The target was a bacterial thioredoxin-dependent peroxiredoxin.

Target sequence: MNLQTALNNFQAEFKEKVPAEAAATMERAANELLQEFEARNLIKIGDIAPDFTLADAVGNKISLKERLTKGAVILTFYRGGWCPYCNLELRAYQQLLPEIERLGASLIAVSPQTPDASLSTAEKNDLEFDVLSDVDLTAARTYGLVFELSQELKALYQQWGIDLPKNNGNNEWKLPVPGTFVIDQNGRIAASYINTDYTKRLEPKEAIAALQKLSHAAAV

Starting minibinder sequence: LKFDFMDATLEEGLEQLVKLERLLASGEMSKGAVRAHAFLLFYFHFIDEDDEKRQRVDAIFDGTK

Modelled complex:
Amino acid sequence: MNLQTALNNFQAEFKEKVPAEAAATMERAANELLQEFEARNLIKIGDIAPDFTLADAVGNKISLKERLTKGAVILTFYRGGWCPYCNLELRAYQQLLPEIERLGASLIAVSPQTPDASLSTAEKNDLEFDVLSDVDLTAARTYGLVFELSQELKALYQQWGIDLPKNNGNNEWKLPVPGTFVIDQNGRIAASYINTDYTKRLEPKEAIAALQKLSHAAAV
Amino acid sequence: LKFDFMDATLEEGLEQLVKLERLLASGEMSKGAVRAHAFLLFYFHFIDEDDEKRQRVDAIFDGTK
Repeated sequence: MNLQTALNNFQAEFKEKVPAEAAATMERAANELLQEFEARNLIKIGDIAPDFTLADAVGNKISLKERLTKGAVILTFYRGGWCPYCNLELRAYQQLLPEIERLGASLIAVSPQTPDASLSTAEKNDLEFDVLSDVDLTAARTYGLVFELSQELKALYQQWGIDLPKNNGNNEWKLPVPGTFVIDQNGRIAASYINTDYTKRLEPKEAIAALQKLSHAAAV
Repeated sequence: LKFDFMDATLEEGLEQLVKLERLLASGEMSKGAVRAHAFLLFYFHFIDEDDEKRQRVDAIFDGTK
């Protein structure tokens, strides 16, 4: 079963169960975010991937530039372990991790969560790839992904117990728009998927197809 | 009924589901309050379940309409 099917199934159940007022609040927030991002200068194919060095869940520093010396990288920005759509995506990548590694590539997942919350996310989903903490959203900002929640969306999250300040270790109500990138060893973006609708994600097999394309081009 | 949906384990979420079923059957908690808590259990704990636990949440939703 592919990721898009799992995301669609969950979204259908969510729409049946969500209170109407909450759904309306979320729809307004989604429309505002779409308008905000229309003017944004987003990372695109051919761009140089902004570098970063971030801590993993146990304090090791992981450098994108250093990792790229060893192979191509799938880089995915996600919202947090509290997000159902993010957990489905991360589980789907975990299932395909052996294939990613067989192609000589690695997978790096980045979120604004504290190291403790990132560890909880990795344990909850049995993740074996790098799960990094982008506290204060420094890496996400260089990719143009950062937005701030509207006041009414913040109130809804508070009502649901989604305590972003505690989870992310700051007093801000900011998140990355989810984005997935395939980065070649020259640091160039070979594939990108950015969608302000956080219920949509790049199908992981499409990221693998981009890796395969890089391997074939290198052999020519 | 205070419960930390975001940080609870799956086992703790299941215990909460049993409690909600009991409260609904007894009438000690309003249908609206039971439904709201069941939604949060669904959201945080039963995201990819096509199993008995999700069917039990769905039954609460059907019974609180």

Every structure and every effect on binding described here was computed, not measured.

The first candidate carried F61D, and predicted affinity decreased sharply. In the starting design, F61 on helix 3 lay against the target's K17. An aspartate might in principle have paired with that lysine, but no reliable binding mode emerged, suggesting that a ring against the lysine's aliphatic stem was worth more than an opposite charge.

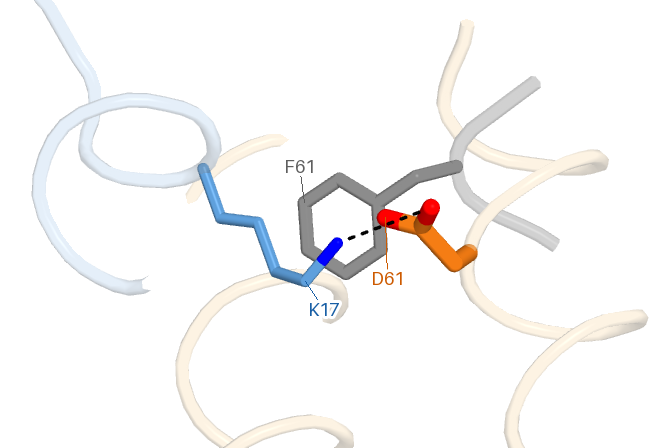
F61D beside target K17, with the old side chain in gray, the new one in orange and the target in blue. In every panel, a dashed line is a polar contact in that particular model; the text follows the consensus of the predictions, so the two can differ.

F39K+F61M also came out far behind in the prediction. F39, on helix 2, had nestled among the target's F14, K17, V18 and W160, a largely greasy site that would poorly suit a lysine. The complex could not be modelled with confidence, however, and the loss could not be divided between the substitutions.

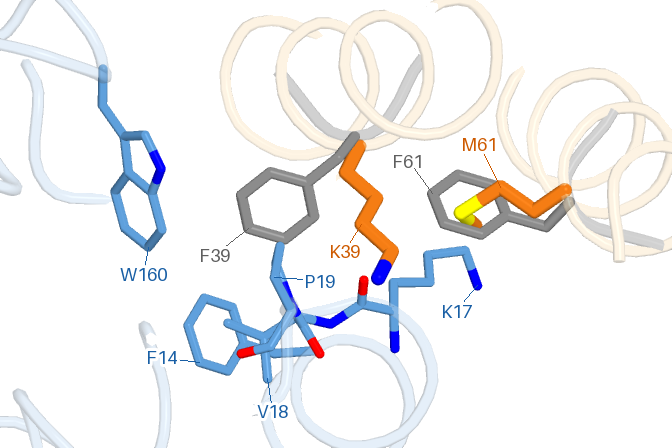
F39K+F61M laid onto the earlier pose, with target F14, K17, V18, P19 and W160.

M6W+L40M was computed to be unfavorable. The binder's loop residue M6 had touched target W82 and I162. Tryptophan kept I162, reached D163 and N167 and hydrogen-bonded to the G161 backbone, but gave up W82. On helix 2, M40 met target W160 as leucine had, while Y43 lost target I162. The new contacts apparently did not repay the lost ones.

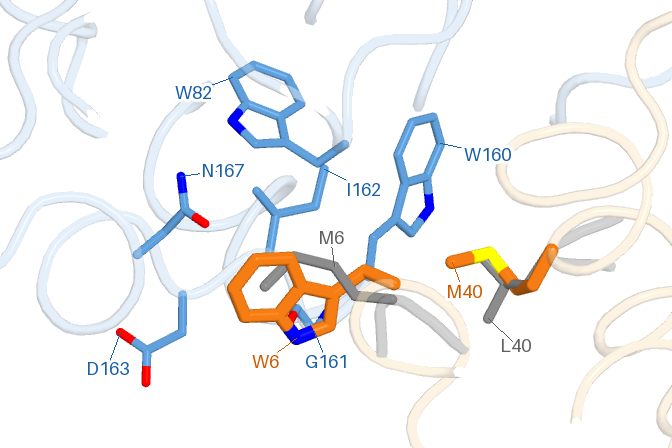
M6W+L40M with target W82, W160, G161, I162, D163 and N167.

With F39E alone, predicted affinity fell steeply, and the binder had no dependable placement. Target K17 offered a possible charge partner, but burying a carboxylate among F14, V18 and W160 probably cost too much.

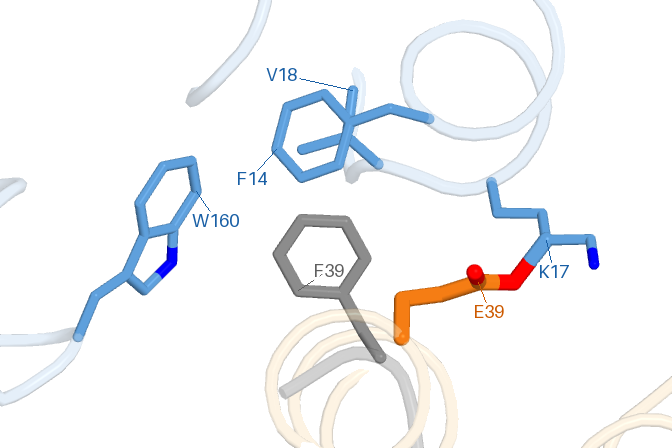
F39E among target F14, K17, V18 and W160.

F42Y+Y43M, both on helix 2, came out behind in the prediction. F42 had rested on target F10, E13, F14 and K17; tyrosine added a hydrogen bond to E13 but lost F14. Methionine kept Y43's contacts with target P84 and W160 while losing F14 and I162. Elsewhere, binder M6 gained target N167 and binder I47 lost target L88. Uncovering F14 was a plausible cause, though neither substitution was tested alone.

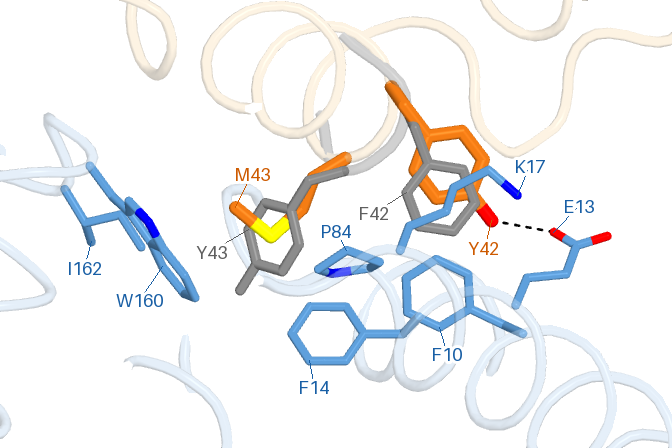
F42Y+Y43M with target F10, E13, F14, K17, P84, W160 and I162.

F61Q was computed to be strongly unfavorable, and the bound arrangement became uncertain. Since a neutral amide had fared poorly just as aspartate had, the likelier problem was removal of the ring from target K17, rather than charge.

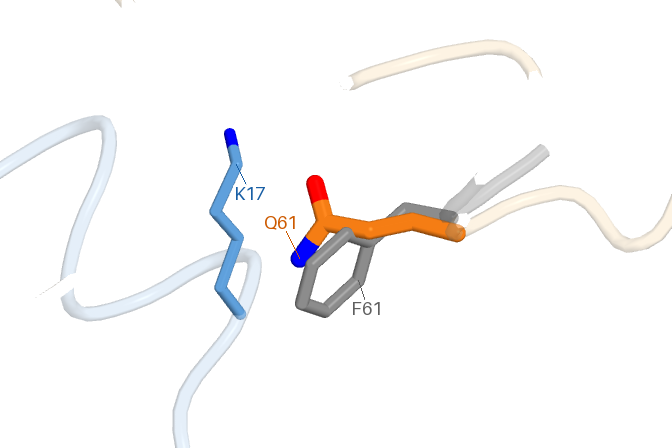
F61Q laid onto the earlier pose, beside target K17.

Y43A+F61G brought a large decrease in predicted affinity and gave no trustworthy complex. It removed both the ring spanning target F14, P84, W160 and I162 and the ring on K17. Glycine may also have loosened helix 3.

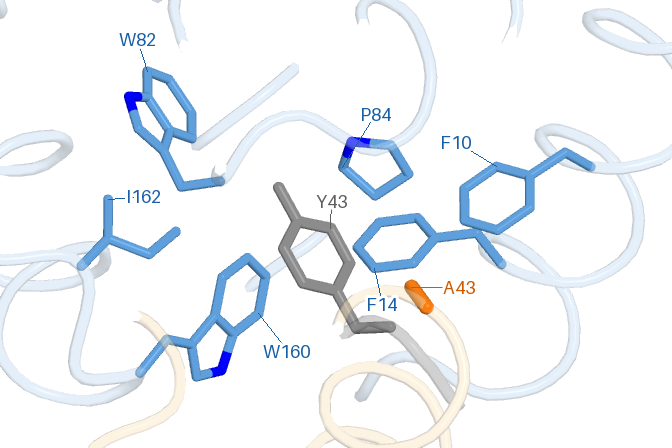
Y43A with target F10, F14, W82, P84, W160 and I162.

L40F finished far behind in the prediction. Leucine had sat against target W160, and the bulkier, stiffer phenylalanine may not have fitted there, although no credible pose was available to confirm a clash.

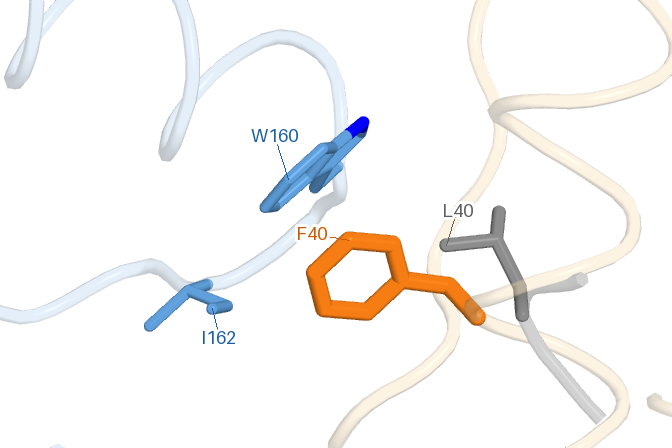
L40F near target W160 and I162.

With F46W+I47M, predicted affinity increased, and this candidate became the working design. On helix 2, F46 had made no lasting contact, whereas tryptophan lay on target F10 and hydrogen-bonded to E13, as an indole's broad face and NH allow. I47 had contacted target F10, P84, N87, L88 and R91, but methionine only grazed R91 in this model. Binder F39 also gained target P19, and binder Y43 lost target I162. The contacts made W46 an appealing explanation, but the gain belonged to the pair.

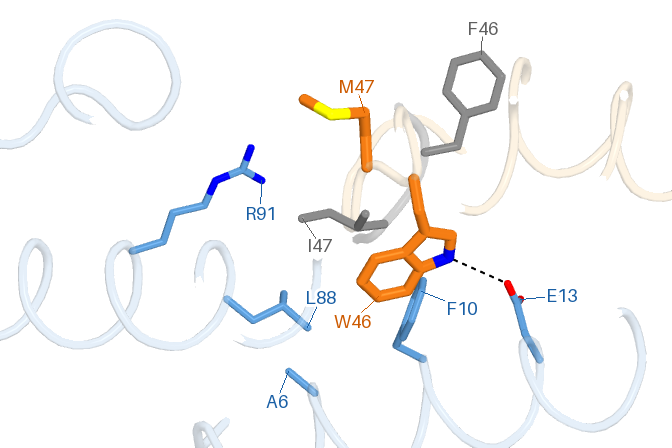
F46W+I47M, with the old binder laid onto the new pose, near target A6, F10, E13, L88 and R91.

F39Y, made on that background, was computed to be highly unfavorable and left the binder's position unresolved. The phenylalanine had been surrounded by target F14, K17, V18, P19 and W160, where an added hydroxyl may have shed water without finding a partner.

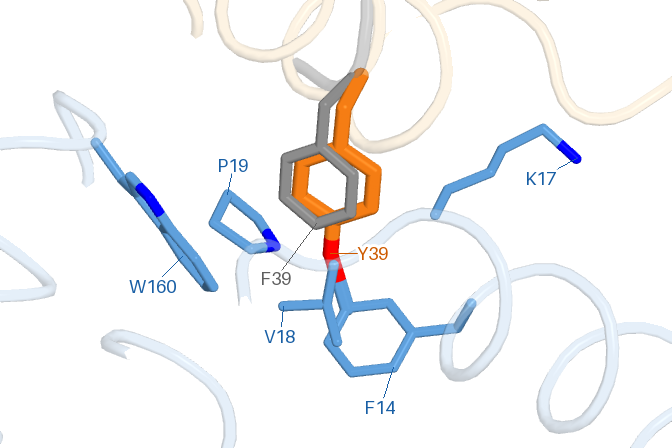
F39Y among target F14, K17, V18, P19 and W160.

F5Y came out ahead in the prediction and was carried forward. Neither side chain at this binder loop position touched the target consistently, so the contacts did not explain the gain.

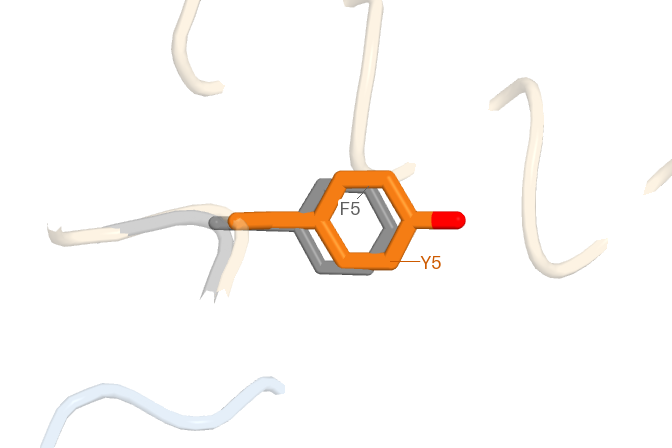
F5Y, with no target residue near enough to draw.

E49M increased predicted affinity and joined F5Y+F46W+I47M in the working design. This loop position also lacked a stable target contact before and after. The substitution removed a negative charge, but the interface offered no direct explanation.

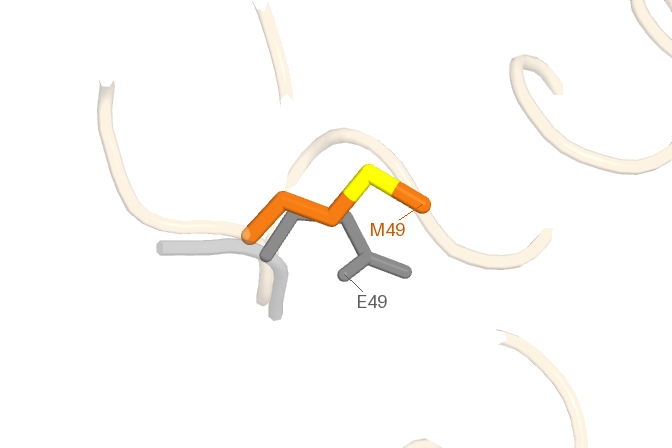
E49M, with no target residue within drawing range.

F39Y, tried again on the updated working design, came out behind in the prediction. This time the complex held, and tyrosine touched the same target residues as phenylalanine: F14, K17, V18, P19 and W160. No lost contact accounted for the result, which remained consistent with a penalty for burying the hydroxyl.

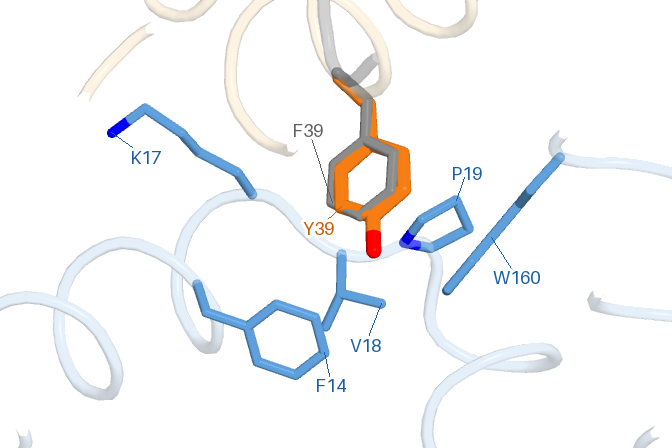
F39Y with target F14, K17, V18, P19 and W160.

For F42M+F44L, predicted affinity decreased greatly. M42 retained target K17 but let go of F10, E13 and F14. F44, also on helix 2, had bridged target W82 and I162; leucine kept W82, lost I162 and made a backbone hydrogen bond to K124. Binder D4 gained a salt bridge to target K166 and binder Y43 reached target F10, while binder F39 lost target P19. The additions seemed a poor exchange for the aromatic packing.

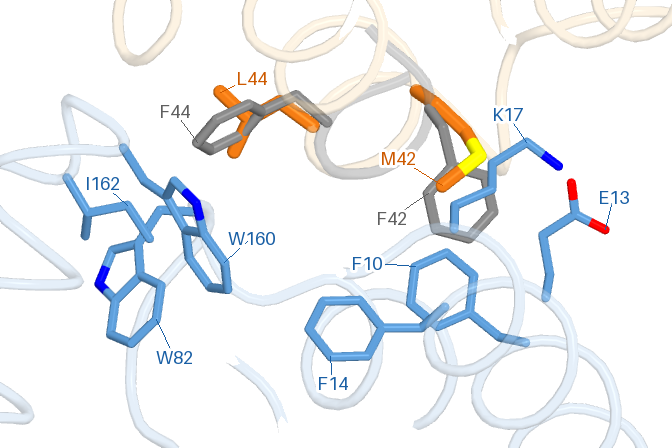
F42M+F44L with target F10, E13, F14, K17, W82, W160 and I162.

F42L by itself was computed to be unfavorable. Leucine still reached target F10 and K17, but no longer E13 or F14. Every replacement at binder position 42 had lost F14, suggesting that phenylalanine's particular shape mattered beyond its hydrophobicity.

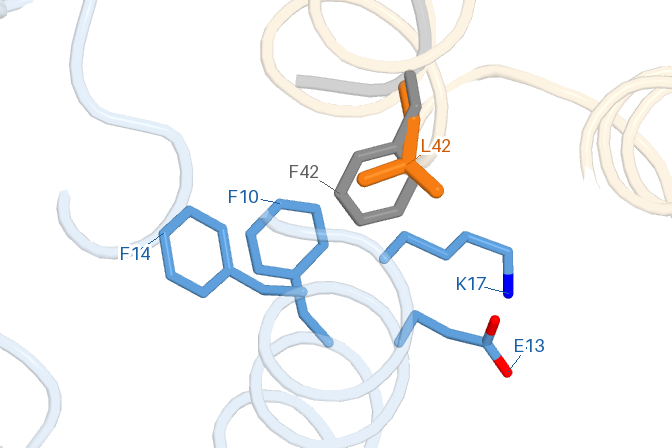
F42L against target F10, E13, F14 and K17.

M6N+F61D lowered predicted affinity. Asparagine traded methionine's packing against target W82, I162 and N167 for a hydrogen bond to the G161 backbone. D61 merely brushed target K17, while binder Y43 picked up target W160. The complex survived, unlike with F61D on the starting design, but lost nonpolar contact at either position could have explained the decline.

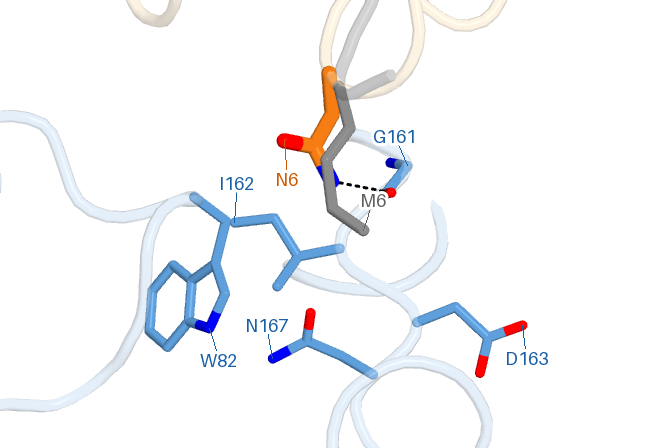
M6N near target W82, G161, I162, D163 and N167.

The best design overall carried F5Y+F46W+I47M+E49M. It came out far ahead of the start in the prediction, with a confidently modelled interface.

Final sequence: LKFDYMDATLEEGLEQLVKLERLLASGEMSKGAVRAHAFLLFYFHWMDMDDEKRQRVDAIFDGTK

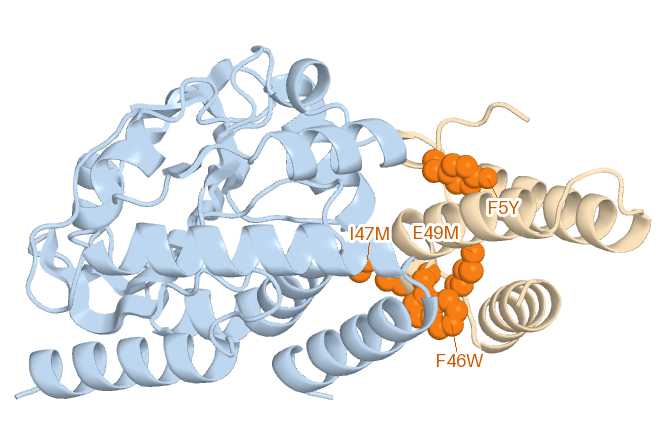
The whole final complex, with the target in pale blue, the binder in pale orange and side chains differing from the start as orange spheres.

The predictions favored a binder that presented a largely aromatic face on helix 2. Phenylalanine suited position 39, among target F14, K17, V18, P19 and W160, and position 42, across target F10, E13, F14 and K17. Leucine was preferred at 40, beside target W160. Y43 covered target F14, P84 and I162, and F44 covered target W82 and I162, though both were only replaced in combinations. W46 and M47 were favored together: in the final model, the tryptophan lay against target F10 and E13, and the methionine against N87, L88 and R91.

Around that helix, the favored design kept F61 on target K17 and a flexible, nonpolar M6 against target W82, I162 and N167. Binder D7, D48 and D58 formed salt bridges with target K166, R91 and K17, respectively, although none was varied and D58 also sat near the like-charged target E13. Y5 and M49 were computed to help without steady contact. The predictions disfavored a charge or hydroxyl at 39, a phenyl ring at 40, polar side chains at 61, and candidates that stripped rings from 42 to 44 or gave up hydrophobic packing for a new hydrogen bond.